# Fitting a minibinder to a LytR/CpsA/Psr domain

The surface this binder covers is made mostly of loops, with a pair of asparagines contributed by strands. It belongs to a LytR/CpsA/Psr regulator C-terminal domain-containing protein from Nocardiaceae, and the binder is a helical miniprotein of 94 residues.

Target sequence: MPPSSTTAPPTTTPAPTTPTGAAAKSVPVRVLNNSMIAGLAGKTANQLTAEGWNVVETGNYPGVNIPKTTVYYGNSAGDKEAGLAIAQELGITAEPKSSGLGESSPGVTVIVTGN

Starting binder: GPSPEEILLFALEYIASDPKNPSSKAVEKELQKAFVKLKDALKKEGIPAKRMQDFVKAVKKLSPEGKKAYEDFIKVGRVLYEAEKAAKAAAKAQ

Co-folded model of the target and the binder:
């Protein structure tokens, strides 16, 4: 008689959330670490990827101290929708790249500070 | 080769990135240890530094004694820089 292992793994893995529109989920997302907290951009990128976001890059933001973790969205189709949704999911603020970063490249950039 | 400031920024970014596959785990560990000592030296001299740009500015304010920790950090950072450069060259040669 084989031993039975009947218990499914716990369902503590975050459930998929219903995203803001499908086009917004295709928006390229970059996550940049403005802190010296090791791997913070990678950790945030993993969370966003698990929520279905299209994270295309992680990296660093070394030149200017941003006061707090912020989502910056571009002016291309879907960018604002994606940026606002990501900010809501992370519990942080969002603003245009043009006002916050002085540029308007397509997509969403999340700059994490650990504050 | 790269200036001390260029190596400083390279090393800080390397630490912040926490790369999954460092070219040398031993050198990366030595870099982490040297970074702790650099942070301790800055703290001892009352020089605040938290983020990458803070460190770039802060190391310029260190006393000659505190600069030993900075110089040691740069020495390890340069070894790491050369290891990463060599690993990149080897990957390109495939």
């Amino acid at each position: 008689m084989p031993p039975s292992s009947t218990t499914a793994p716990p369902t503590t893995t975050p459930a998929p959330t219903t995203p803001t529109g499908a086009a917004a989920k295709s928006v390229p997302v970059r996550v940049l670490n403005n802190s010296m907290i090791a791997g913070l951009a990678g950790k945030t990128a993993n969370q966003l990827t698990a929520e279905g976001w299209n994270v295309v890059e992680t990296g660093n933001y070394p030149g200017v101290n941003i006061p707090k973790t912020t989502v910056y969205y571009g002016n291309s189709a879907g960018d604002k929708e994606a940026g606002l949704a990501i900010a809501q999911e992370l519990g942080i603020t969002a603003e245009p790249k043009s006002s916050g970063l002085g540029e308007s490249s397509p997509g969403v950039t999340v700059i994490v500070t650990g504050n | 080769g790269p200036s001390p400031e260029e190596i400083l920024l390279f090393a800080l970014e390397y630490i912040a990135s926490d790369p999954k596959n460092p070219s040398s785990k031993a050198v990366e560990k030595e870099l982490q240890k040297a970074f702790v000592k650099l942070k301790d030296a800055l703290k001892k001299e009352g020089i605040p530094a938290k983020r990458m740009q803070d460190f770039v500015k802060a190391v310029k304010k260190l006393s000659p004694e505190g600069k030993k920790a900075y110089e040691d950090f740069i020495k390890v950072g340069r070894v790491l820089y050369e290891a990463e450069k060599a690993a990149k060259a080897a990957a390109k040669a495939q």

All structures and outcomes here come from computational predictions of the interface, and none is measured. Each variant makes one change to the baseline, meaning the best binder so far.

## Across the contact surface

Binder F35, on helix 2, rests against target M36. Does F35L help, hurt or make no difference?

Prediction: It hurts badly. The variant has no reliable placement on the target, perhaps because leucine cannot fill the space left by the aromatic ring.

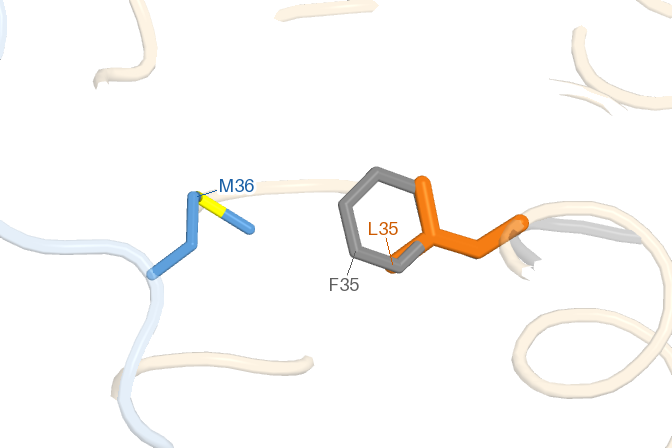
F35L is overlaid on the baseline pose beside target M36, with the old side chain gray, the new one orange and the target blue. Throughout, dashed lines are the polar contacts of just the one model drawn; the text follows the consensus of the predictions, so the two can differ.

Binder S17, on helix 1, hydrogen-bonds to target N60. Can S17T be regarded as beneficial?

Prediction: No, it is highly detrimental, and the binding pose becomes uncertain. Threonine keeps a hydroxyl, but its extra methyl may crowd the site or strain the helix.

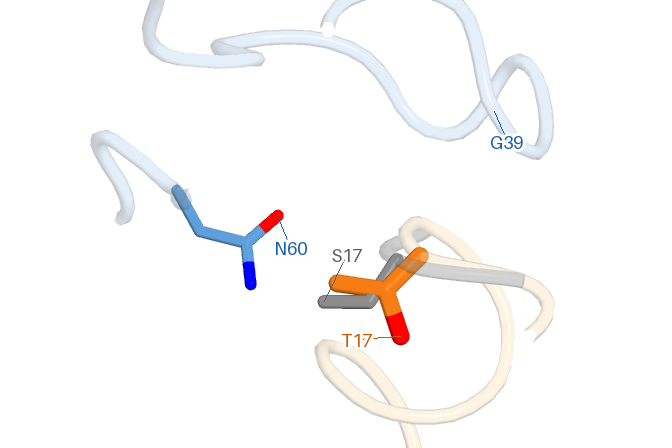
S17T is overlaid on the baseline pose with target G39 and N60.

Binder R51, in a loop, lies against target N34, S35 and N65, and hydrogen-bonds to N34 and the I66 backbone. Is the binder improved by R51Y?

Prediction: It appears not; modelled binding worsens sharply. No convincing complex emerges, probably because tyrosine cannot reproduce arginine's flexible reach and array of hydrogen-bond donors.

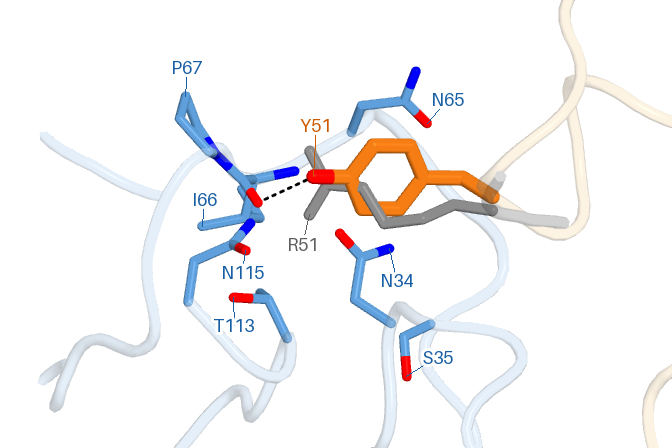
R51Y is shown with target residues including N34, S35, N65 and I66.

Binder E13, on helix 1, touches target N60 and P62, and its backbone hydrogen-bonds to N60. Can you tell whether E13F improves or worsens binding?

Prediction: It greatly worsens computed binding and leaves the pose in doubt. Phenylalanine could offer the same backbone bond, so its bulk or the lost charge is the likelier cause.

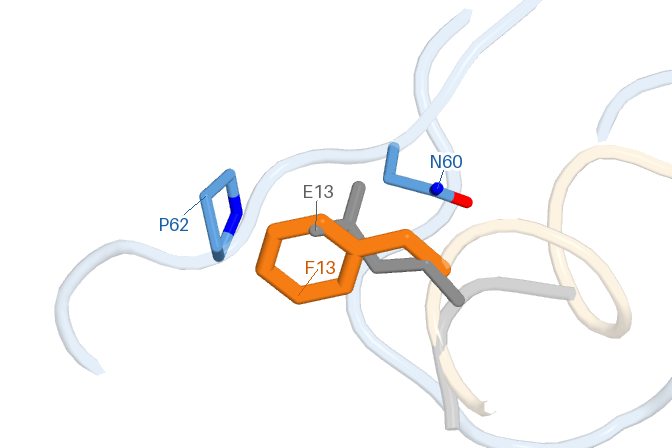
E13F appears beside target N60 and P62.

Binder K50, in a loop, only grazes target M36. Does binding rise after K50I?

Prediction: No, it is expected to fall steeply, with no dependable pose. So faint a contact does not explain this, though branched isoleucine may distort the loop.

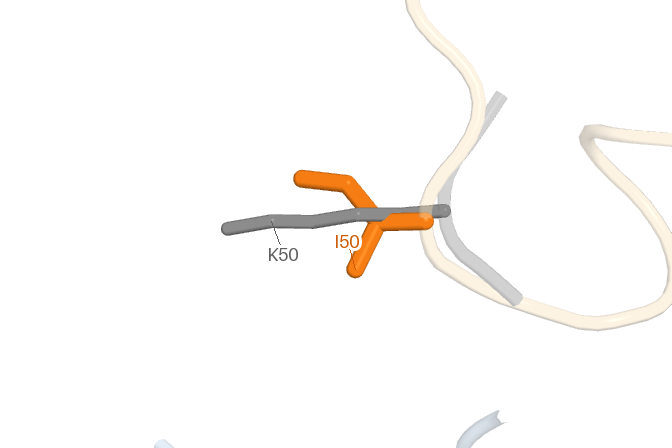
K50I is shown with no target residue near enough to draw.

## Around target M36 and P62

Return to binder F35 and its contact with target M36. Does F35Y make the binder stickier?

Prediction: Yes, it is modelled as stickier, and F35Y joins the baseline. Y35 still meets M36, so the contacts alone do not explain the gain. Taken with F35L, the result suggests that this position prefers an aromatic ring.

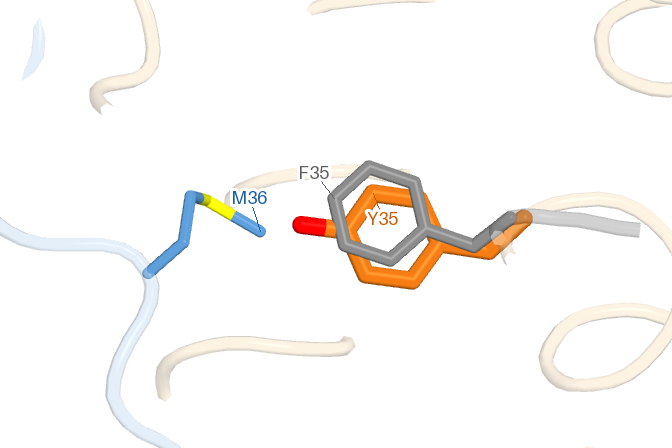
F35Y appears beside target M36.

Binder M52, on helix 3, sits against target M36, N60 and P62. How would you rate M52F: helpful, harmful or neutral?

Prediction: Helpful, and M52F is carried forward alongside F35Y. The ring keeps those contacts and adds target N34 and Y61, while binder A16 now touches M36. A broad, rigid side chain probably fills this space better than flexible methionine.

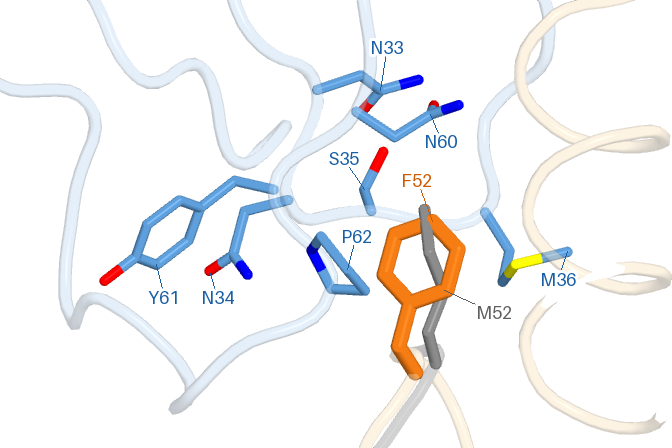
M52F is shown among target residues including N34, M36, N60, Y61 and P62.

Binder A16, on helix 1, touches target M36 and shares a backbone-to-backbone hydrogen bond with target G39. Is A16R beneficial for engaging the target?

Prediction: No, it is severely detrimental. The binder finds no clear seat, probably because arginine is too large for a spot where the backbones come so close.

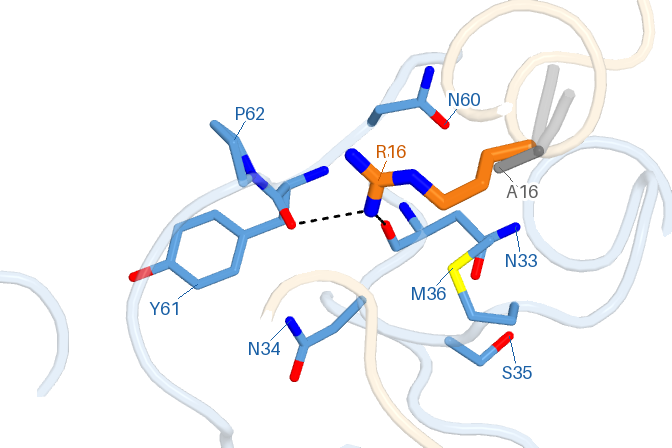
A16R is shown with target N33 to M36 and N60 to P62.

Binder Q53, on helix 3, contacts target G63 and hydrogen-bonds to the backbone of target P62. Does Q53L improve the binder?

Prediction: It appears not; computed binding is far worse and the pose is unreliable. Leucine's side chain cannot make that hydrogen bond, which may account for the loss.

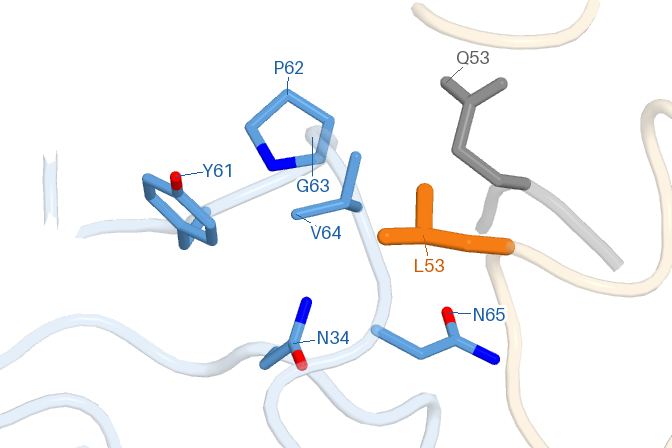
Q53L is overlaid on the baseline pose with target N34 and Y61 to N65.

## Along binder helix 1

Binder L9 just brushes target P62. Would you say L9Q improves or worsens binding?

Prediction: It worsens modelled binding by a wide margin. Yet Q9 settles against P62, and binder F55 gains contact with target M36. These contacts do not explain the drop; leucine may help support the binder's own fold.

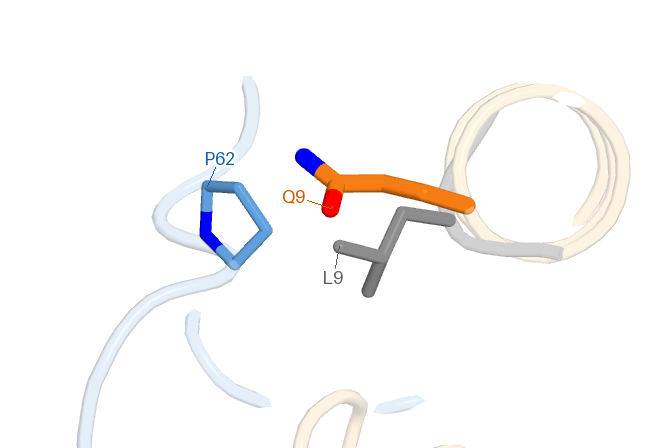
L9Q appears beside target P62.

Binder I15 leans on target M36. Does I15F raise binding?

Prediction: No, expected binding falls sharply, and no trustworthy pose remains. The ring may be too bulky for the space that isoleucine occupies.

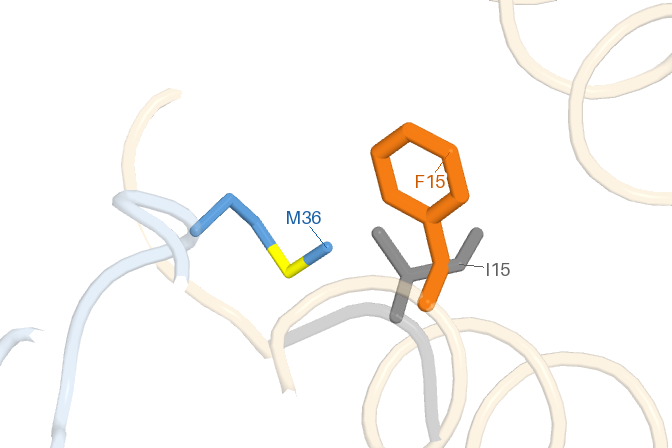
I15F is overlaid on the baseline pose with target M36.

Binder L12 also presses against target M36. Is the binder stickier with L12R?

Prediction: No, it is modelled as much less sticky, with an uncertain position on the target. Placing a charge in the nonpolar surroundings of M36 is probably costly.

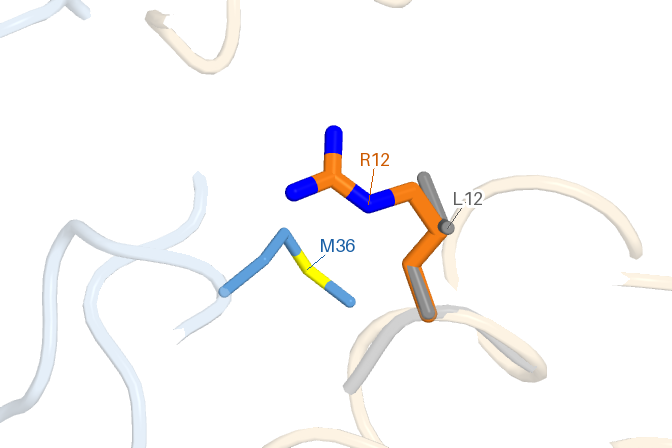
L12R is overlaid on the baseline pose with target M36.

Consider binder I15 again, next to target M36. Does the smaller side chain of I15V help, hurt or change nothing?

Prediction: It hurts. V15 still reaches M36 and binder F52 adds target S35, but the backbone bond between binder A16 and target G39 is lost. Together with I15F, this suggests that isoleucine's size helps seat the helix.

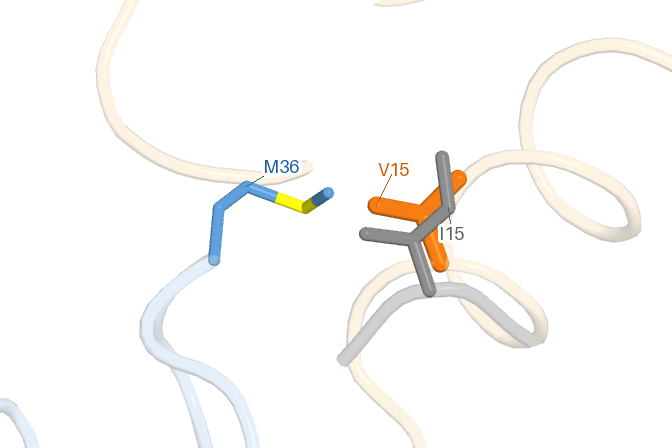
I15V appears beside target M36.

## Where helices 1 and 3 meet the target

Binder F52 contacts target N34, M36, N60, Y61 and P62. Can F52K be counted as beneficial?

Prediction: No, it is strongly detrimental, and the complex is poorly defined. Lysine lacks the ring's flat face and would probably bury an unpaired charge.

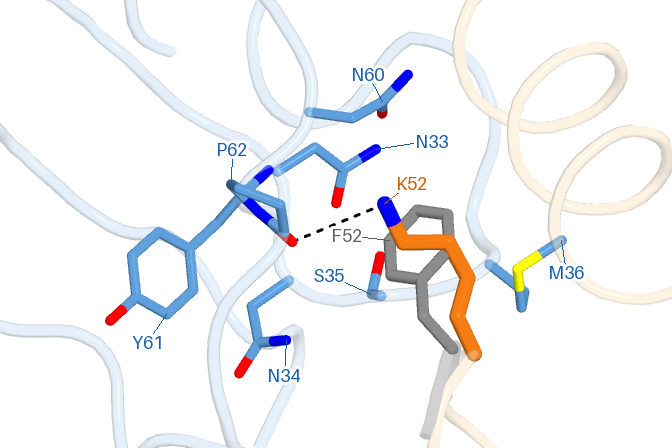
F52K is shown with target N33 to M36 and N60 to P62.

F52T puts a short, polar side chain in place of the ring that spans target M36 and P62. Is the binder improved?

Prediction: It appears not; computed binding drops a long way, with no settled pose. Threonine is uncharged, so the likely trouble is lost reach and nonpolar surface.

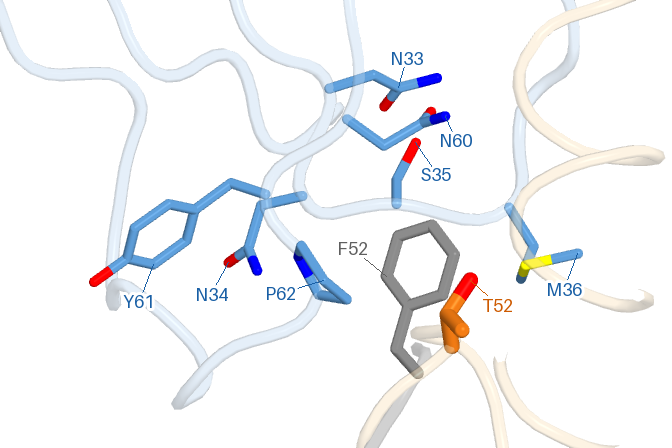
F52T is overlaid on the baseline pose with target N33 to M36 and N60 to P62.

A16S adds a hydroxyl to the binder alanine that touches target M36 and bonds to the target G39 backbone. Can you tell which way binding moves?

Prediction: Modelled binding worsens greatly. S16 keeps the M36 contact and hydrogen-bonds to target N33, N60 and the S35 backbone, while binder F52 also reaches S35. The G39 bond is absent, however, and the new bonds may not repay its loss and the cost of stripping water from a hydroxyl.

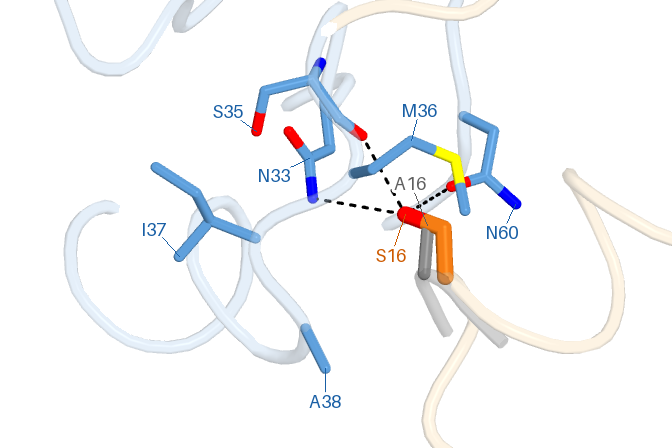
A16S is shown among target residues including N33, S35, M36 and N60.

F52E swaps the binder ring lying against target M36, Y61 and their neighbors for an acid. Does binding rise?

Prediction: No, it is expected to fall heavily, and the binder cannot be placed with confidence. As with lysine and threonine, a polar side chain seems a poor substitute for broad hydrophobic packing.

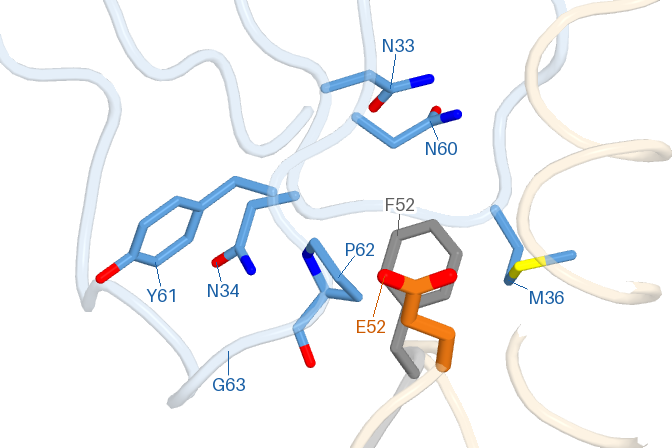
F52E is overlaid on the baseline pose with target N33, N34, M36 and N60 to G63.

Binder Q53 touches target G63 and bonds to the target P62 backbone. Does Q53H make the binder stickier?

Prediction: No, it is computed to be less sticky. H53 rests against target V64 instead, without the hydrogen bond. Both this and Q53L suggest that glutamine's amide is well placed to reach the backbone.

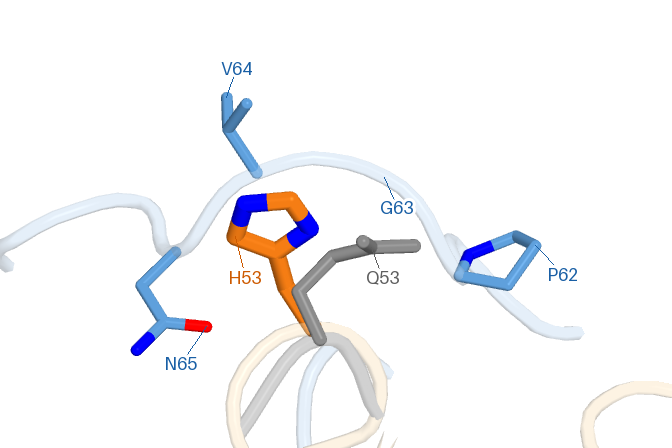
Q53H appears with target P62, G63, V64 and N65.

## The whole interface

The best design is F35Y/M52F. It is predicted to bind far better than the starting binder, and its interface is modelled with confidence.

Final binder: GPSPEEILLFALEYIASDPKNPSSKAVEKELQKAYVKLKDALKKEGIPAKRFQDFVKAVKKLSPEGKKAYEDFIKVGRVLYEAEKAAKAAAKAQ

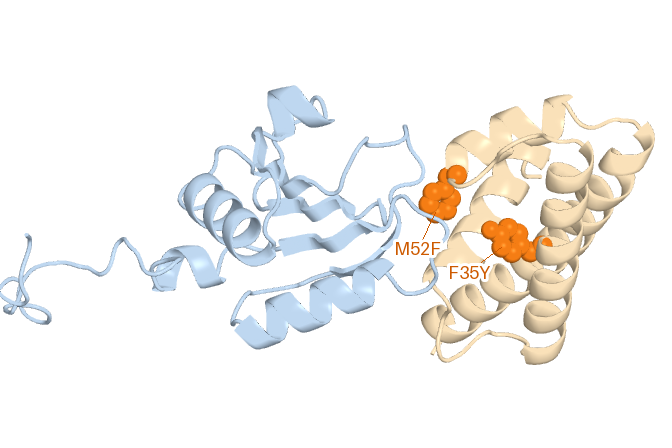
The final complex shows the target in pale blue and the binder in pale orange, with the F35Y/M52F side chains as orange spheres.

The predictions favor a snug, largely nonpolar enclosure for target M36, built from binder L12, I15, A16, Y35 and F52. Aromatic rings do best at two of these positions: tyrosine at 35, and phenylalanine at 52, where it extends to target N34, N60, Y61 and P62. Position 15 prefers isoleucine to the larger and smaller residues tried, and position 16 prefers alanine, with its backbone bonded to target G39.

Around this center, the predictions favor keeping the binder's polar contacts: S17 with target N60, R51 with target N34 and the I66 backbone, and Q53 with the target P62 backbone. Binder L9, E13 and K50 are also worth retaining, though each is tested against only one alternative. Binder D18 and D54 meet target A38 and N65 respectively, but their importance is untested.

The changes to avoid, by these predictions, are charges at binder positions 12, 16 and 52, extra bulk at 15, 16 or 17, loss of the ring at 35 or 52, and greasier replacements for the surrounding polar residues. Added hydrogen bonds do not guarantee a better design, especially when an existing backbone bond disappears.